Binder design against an XRE-family regulator from Aureimonas

The site posed a problem of mixed chemistry: a binder had to cover a patch of nonpolar and aromatic side chains while accommodating both acidic and basic groups around it. This mostly helical surface belonged to the target, an Aureimonas transcriptional regulator with an XRE-family helix-turn-helix domain.

The target sequence, possibly one domain of the protein: MTQPDPTDVHVGRIIRARRMAKGLTLGQLAHGIGVSHQQVHEYEKGANRVSASTLYRMAGVLGITPDAFFHDLSTPMPPPAPPVESRPG

The starting minibinder, 65 residues long: SLAEELRRSSESAFRRFRRFVERLRRAVENGSDSEFAGFPRSSLREYYEEFRELLEEAERERRRS

Modelled complex:
């Protein structure tokens, strides 16, 4: 009966985006963090809150820092920057 | 346990995690500070408290070794 929490929805979107970018299936991520395939599905949909300890484990599996789950909320596509201004590698 | 994994992580990984927890603390105390803008402050506080507890547990484990 619970409505998805906007925080949980966003975290789930980041999880899905980062998992897909790394080329992992739901099962592979689930195995890496020690939860079921169904739990990862629910996390990605924002149906369940992801604990801080689980996010830490996910960050390790995904090759990112835990702050990544919180950064992209407020960063819409930046305005186009016609000059290439600092793109160090 | 996860606390043991944090305790055994590299020094640089542990320092990066500690810095992340401190950034969350600042965001909770100072209000929305563009870095975490868009997250409700109450949600940031809940995560900060959980991450802080994890960090403190890991620090206690490091002292025991």

All structures and binding outcomes here were predicted by computation, and none came from an experiment.

The binder's first helix lay against target Ser53, Tyr56 and Arg57, and its second against target Tyr56, Pro66, Asp67 and Phe70. A loop reached target Thr7, His10 and His71, and the third helix covered target Arg49, Ala52, Leu55 and Phe70. Each mutant was made from, and compared with, the best design up to that point, called the reference. All swaps were in the binder.

Owing to valine in place of Leu2, glutamine in place of Glu5 and threonine in place of Glu46, the complex was predicted to strengthen. In the first helix, Val2 kept leucine's contacts with target Ser53 and Arg57 and added Tyr56. Gln5 and the third helix's Thr46 gave up salt bridges to target Arg57 and Arg49, respectively. Binder Glu50 took over the pairing with Arg49, and binder Leu54 settled against target Ala52. Neither original bridge appeared essential, though no single swap could be credited. This mutant became the reference.

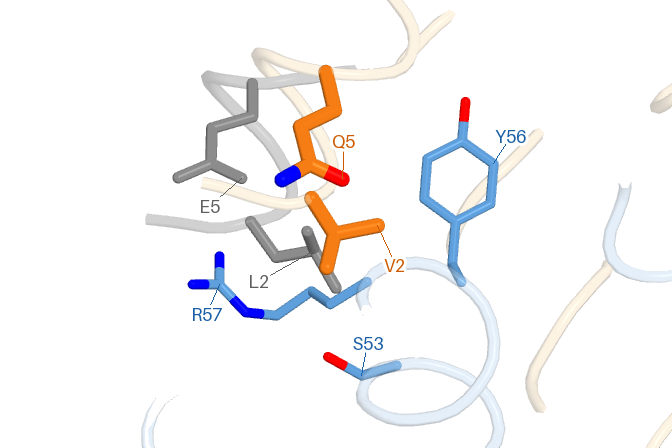
Valine in place of Leu2 and glutamine in place of Glu5, with old side chains gray, new ones orange, and target Ser53, Tyr56 and Arg57 blue. Here and below, any dashes link polar atoms that lie close in one sampled model; the text goes by what most predictions agree on, which may be fewer bonds.

The mutant with histidine in place of both Leu6 and Phe51 was expected to bind far more weakly than the reference. Leu6 in the first helix had rested on target Tyr56, and Phe51 in the third on target Ala52, Leu55, Pro66 and Phe70. The mutant could not be placed reliably, so its contacts were unknown. Polar histidine plausibly suited these greasy surroundings poorly, and both swaps were dropped.

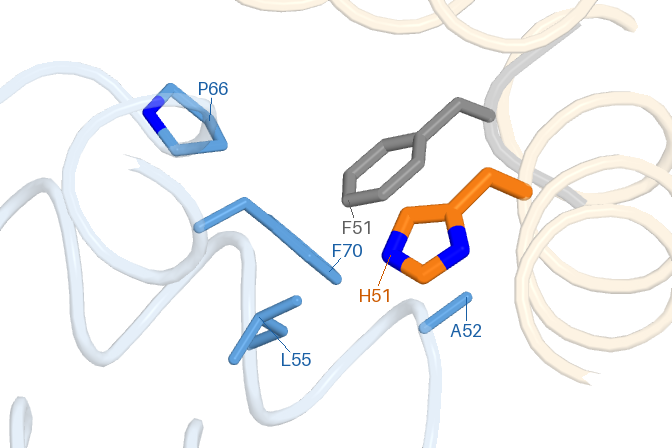
Histidine in place of Phe51, with target Ala52, Leu55, Pro66 and Phe70.

For the binder carrying asparagine in place of Ser43, methionine in place of Phe51 and lysine in place of Leu54, the modelled association was strongly disfavored relative to the reference. All lay in the third helix, where Ser43 had hydrogen-bonded to target Thr7 and the others had covered target Ala52. No dependable arrangement of the complex emerged. Losing the flat ring or bringing a charge to the nonpolar patch could have been responsible, and the reference stood.

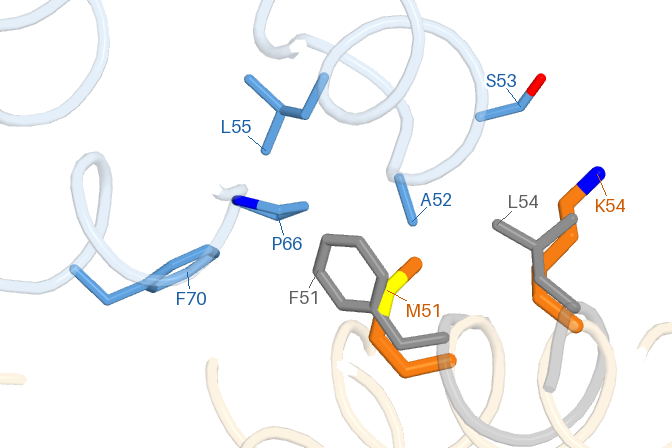
Methionine in place of Phe51 and lysine in place of Leu54, laid onto the earlier design's pose, with target Ala52, Ser53, Leu55, Pro66 and Phe70.

With leucine in place of both Ser1 and Phe20, the computed complex weakened. Leu1 gave the binder's N-terminus a new contact with target Arg57. Leu20, in the second helix, still met target Pro66, Asp67 and Phe70, but binder Phe51 lost target Leu55 and Pro66, and binder Glu50 lost its salt bridge. The larger ring may have helped seat the neighboring helix. Despite new contacts from binder Phe39 and Ser43, neither swap was kept.

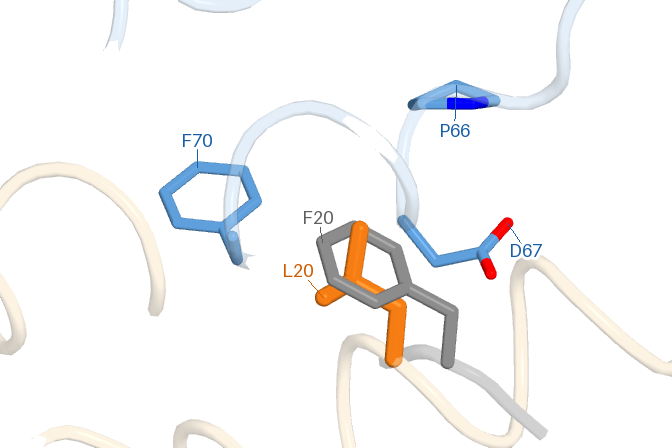
Leucine in place of Phe20, with target Pro66, Asp67 and Phe70.

The mutant with lysine in place of Gly38 was predicted to bind more strongly than the reference. The loop glycine had made no lasting contact, whereas lysine formed a salt bridge with target Asp72. Its long, positively charged side chain probably helped by reaching an unused acidic partner at the edge of the site. Lys38 was carried forward.

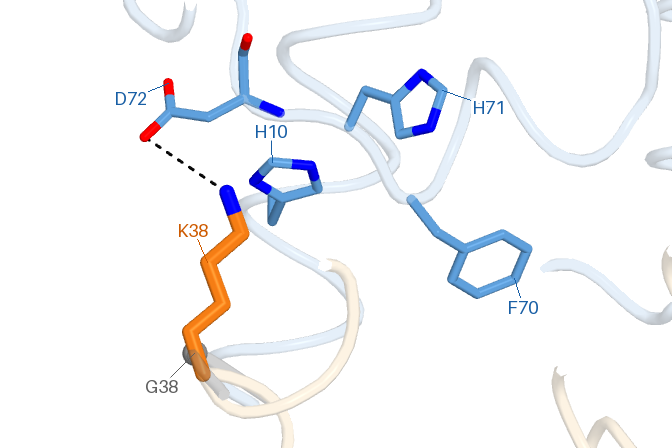
Lysine in place of Gly38, with target His10, Phe70, His71 and Asp72.

For the binder carrying alanine in place of Arg7 and arginine in place of Ser12, the computed association was favored over the reference. Neither position, in the first and second helices respectively, touched the target consistently before or after, so the contacts did not explain the gain. Both swaps were retained.

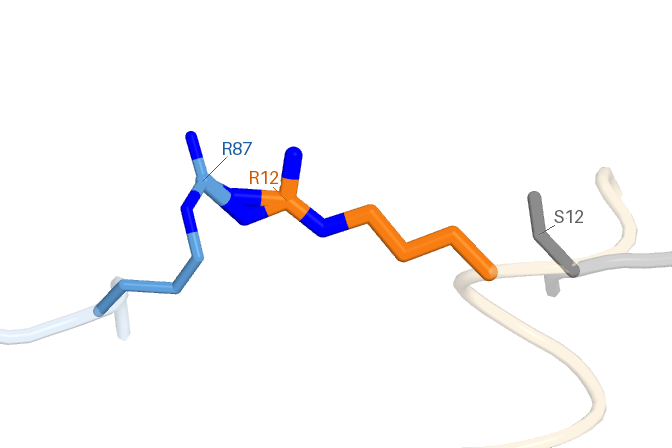
Arginine in place of Ser12, with target Arg87.

Owing to glutamate in place of Phe17 and phenylalanine in place of Leu54, the modelled complex weakened greatly. Phe17, in the second helix, had lain against target Tyr56 and Pro66. Glutamate kept both neighbors and hydrogen-bonded to the tyrosine, while Phe54 spread from target Ala52 to Ser53 and Tyr56. However, binder Val2 lost target Arg57, binder Leu6 lost target Tyr56, and binder Glu35 lost target His71. Burying a carboxylate may have cost more than its hydrogen bond returned, or the new ring may have crowded the first helix. The mutant was set aside.

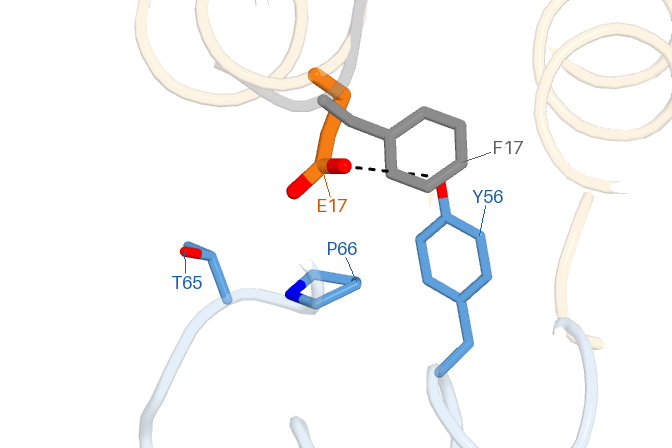
Glutamate in place of Phe17, with target Tyr56, Thr65 and Pro66.

The mutant with isoleucine in place of Leu6 and serine in place of Arg19 was expected to bind more tightly than the reference. Isoleucine leaned on target Tyr56 as leucine had, preserving a nonpolar partner for the ring. Position 19, in the second helix, had no stable contact in either form. The contacts offered no clear cause for the improvement, and both swaps entered the reference.

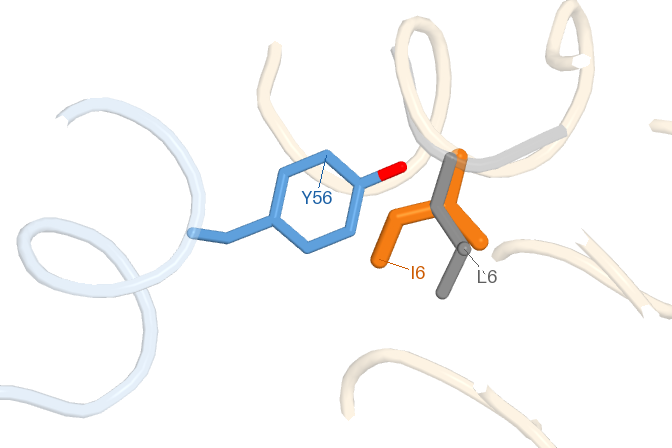
Isoleucine in place of Leu6, with target Tyr56.

For the binder carrying histidine in place of Glu35 and tyrosine in place of Thr46, the predicted association was heavily disfavored. In the reference, loop residue Glu35 hydrogen-bonded to target His71, but histidine merely rested against it. Tyr46 lay on target Arg49, which threonine had only grazed, and binder Glu50 lost its bridge to that arginine. Trading polar pairings for simple packing was a likely cost, and the reference was unchanged.

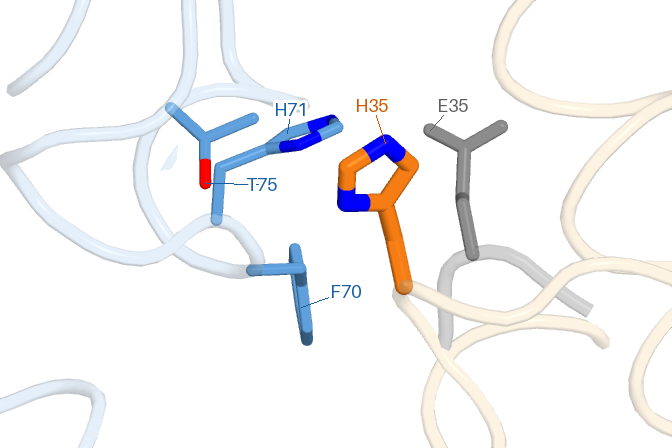
Histidine in place of Glu35, the old binder laid onto the new pose, with target Phe70, His71 and Thr75.

Owing to leucine in place of Tyr47, the complex was computed to weaken. From the third helix, tyrosine had touched target Arg49, Val50, Ala52, Leu55 and Phe70 and hydrogen-bonded to the Val50 backbone. Leucine reached only target Phe70, which binder Phe51 no longer touched. Being nonpolar was apparently insufficient without the ring's reach or its hydroxyl, so tyrosine stayed.

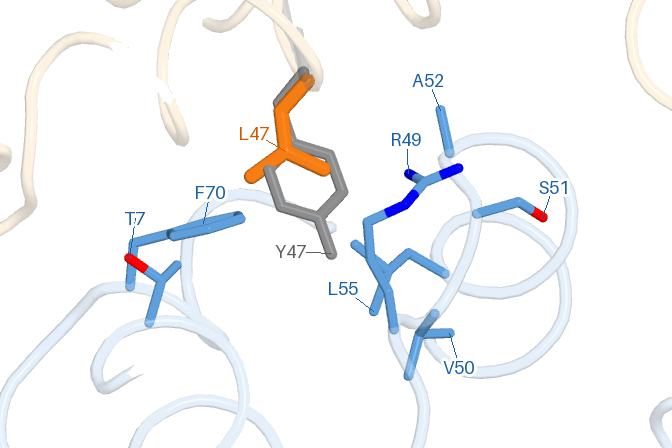
Leucine in place of Tyr47, with target residues including Arg49, Val50, Ala52, Leu55 and Phe70.

The mutant with serine in place of Glu35 and isoleucine in place of Thr46 was predicted to bind more weakly than the reference. Serine, presumably too short, lost the hydrogen bond to target His71, while isoleucine pressed against target Arg49. Binder Tyr47 also left target Val50 for Thr7 and Asp8. Both swaps were discarded. Since positions 35 and 46 had again changed together, their separate effects remained unknown.

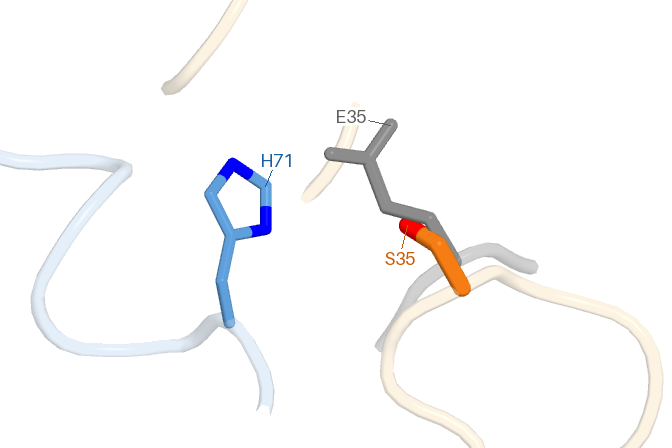
Serine in place of Glu35, with target His71.

For the binder carrying valine in place of Tyr47, the modelled association was disfavored relative to the reference. Like leucine, valine retained only target Phe70 and had no hydroxyl to offer the target backbone. A new contact between binder Gln5 and target Tyr56 evidently did not compensate. The result supported a need for a long aromatic side chain with a polar tip, and Tyr47 was kept.

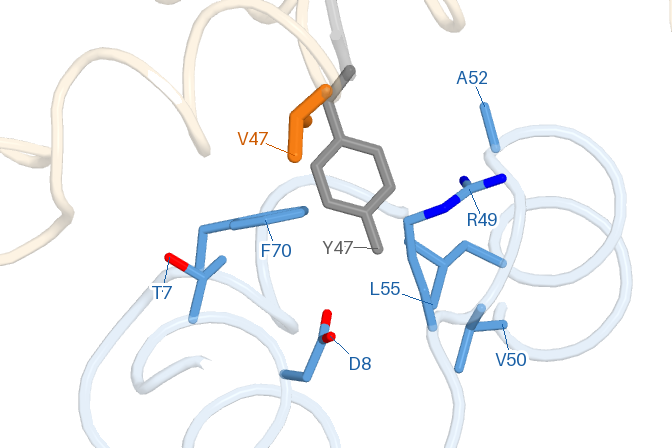
Valine in place of Tyr47, with target residues including Arg49, Val50, Ala52, Leu55 and Phe70.

With leucine in place of Glu50, the predicted complex weakened. This third-helix glutamate had both paired with target Arg49 and accepted a hydrogen bond from the backbone of target Ala52. Leucine could do neither and only brushed them. Binder Tyr47 again turned toward target Thr7 and Asp8, leaving Val50 and Ala52, which suggested that the carboxylate also helped hold its neighbor in position. The swap was not adopted.

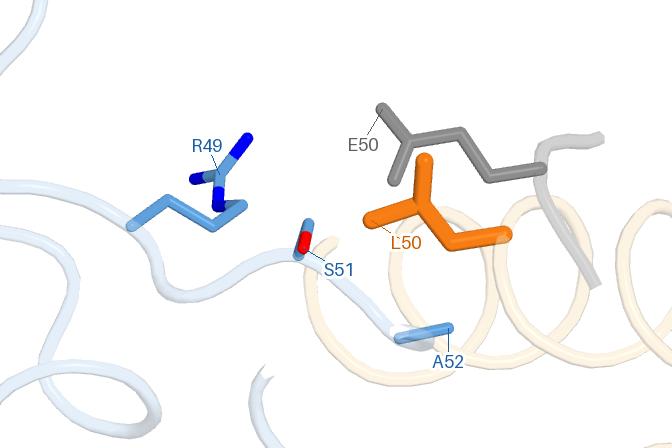
Leucine in place of Glu50, with target Arg49, Ser51 and Ala52.

The mutant with lysine in place of Arg23 and arginine in place of Glu50 was expected to bind much more weakly than the reference. Although still positive, Lys23 did not maintain the second helix's salt bridge to target Asp67, perhaps for lack of arginine's reach and forked tip. Arg50 lost glutamate's polar bonds, scarcely met target Ala52 and was probably repelled by target Arg49. Binder Tyr47 shifted as before, and the reference was retained.

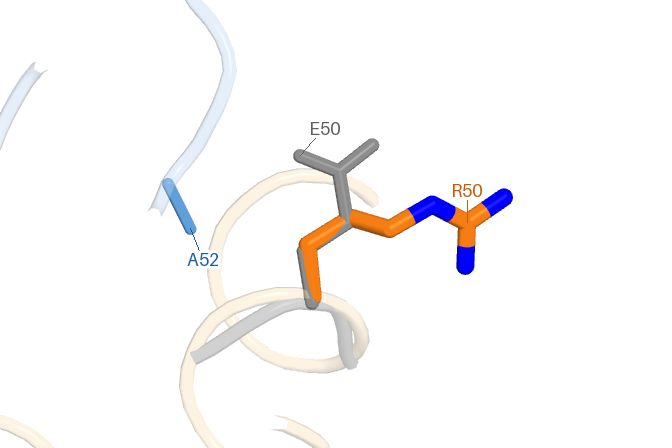
Arginine in place of Glu50, the old binder laid onto the new pose, with target Ala52.

For the binder carrying methionine in place of Arg23, leucine in place of Phe36 and isoleucine in place of Glu50, the computed association was strongly disfavored. Met23 and Ile50 still touched target Asp67 and Ala52, respectively, but could form no salt bridges. In the loop, Leu36 met target Phe70 as the ring had. Binder Phe17 lost target Pro66, and binder Tyr47 left target Val50, as with every replacement of Glu50. The missing charge pairs plausibly mattered, though a cost at position 36 could not be excluded. None of these swaps was kept.

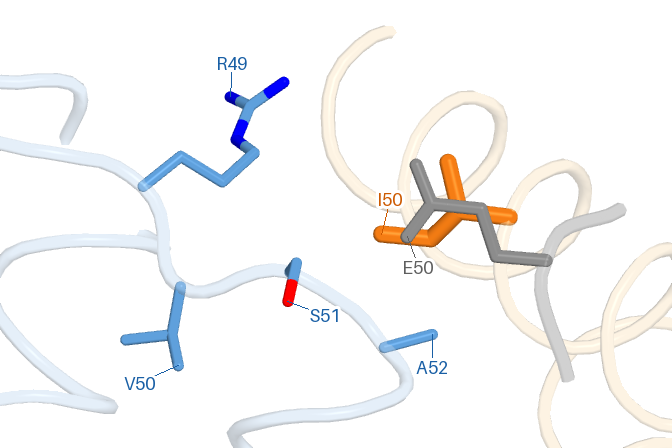
Isoleucine in place of Glu50, with target Arg49, Val50, Ser51 and Ala52.

Owing to alanine in place of Phe17, the modelled complex weakened. The methyl group hardly reached target Tyr56 and missed Pro66, and binder Arg23 lost its bridge to target Asp67. Binder Phe51 and Leu54 picked up target Tyr56 and Ser53, respectively, without making up the loss. Consistent with the glutamate mutant, this pointed to a need for nonpolar bulk, and Phe17 remained.

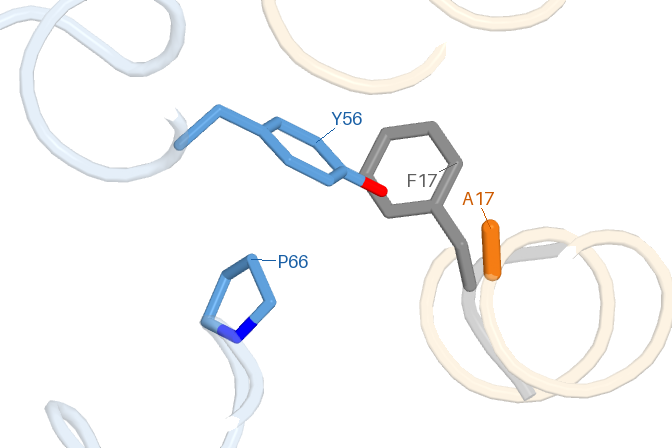
Alanine in place of Phe17, with target Tyr56 and Pro66.

The mutant with glutamine in place of Arg16 and aspartate in place of Phe39 was predicted to bind far more weakly than the reference. Gln16 lost the second helix's contact with target Thr65. Loop residue Phe39 had nestled against target Thr7, His10 and Phe70, whereas aspartate only skimmed target Pro6. The binder shifted on the target, its Phe36 moving from target Phe70 to Pro6 and its Glu35 releasing target His71. Replacing a ring with a small acid probably unanchored the loop, although that swap was not tested alone. The mutant was dropped.

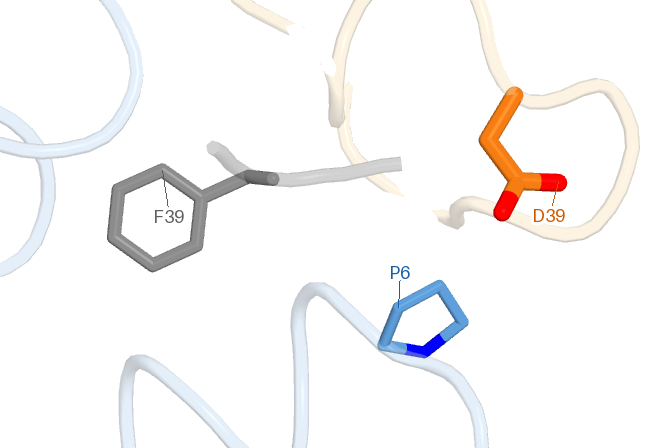
Aspartate in place of Phe39, the old binder laid onto the new pose, with target Pro6.

The best design overall carried Val2, Gln5, Ile6, Ala7, Arg12, Ser19, Lys38 and Thr46. Its predicted binding was far better than that of the starting design, and its interface was modelled with confidence.

Its sequence: SVAEQIARSSERAFRRFRSFVERLRRAVENGSDSEFAKFPRSSLRTYYEEFRELLEEAERERRRS

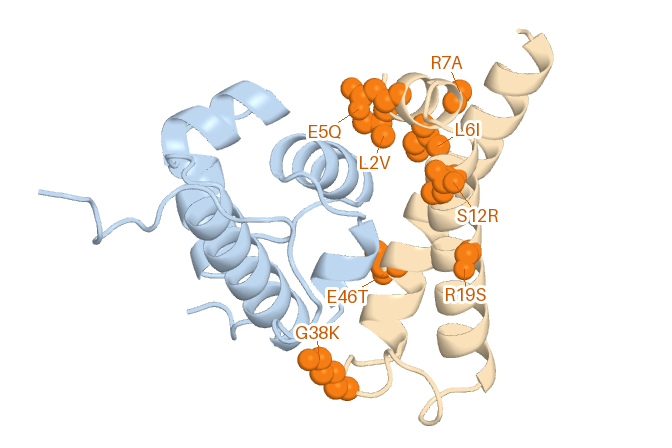
The whole final complex, with the target pale blue, the binder pale orange and side chains that differ from the start as orange spheres.

The predictions favored an aromatic center on the binder. Single swaps gave the clearest support to Phe17, against target Tyr56 and Pro66, and to Tyr47, which spanned the nonpolar patch and bonded to the target Val50 backbone. Combined swaps suggested keeping binder Phe20, Phe39 and Phe51 around target Phe70. Branched nonpolar side chains at binder positions 2 and 6 were compatible with target Tyr56.

Around that center, the predictions favored matched charges: binder Glu50 for target Arg49 and binder Lys38 for target Asp72. Less directly, they supported binder Arg23 for target Asp67 and a hydrogen bond from binder Glu35 to target His71, while the acids at binder positions 5 and 46 appeared dispensable. They disfavored mutants that shrank the central rings, made those positions polar or charged, or exchanged the remaining polar pairings for packing alone.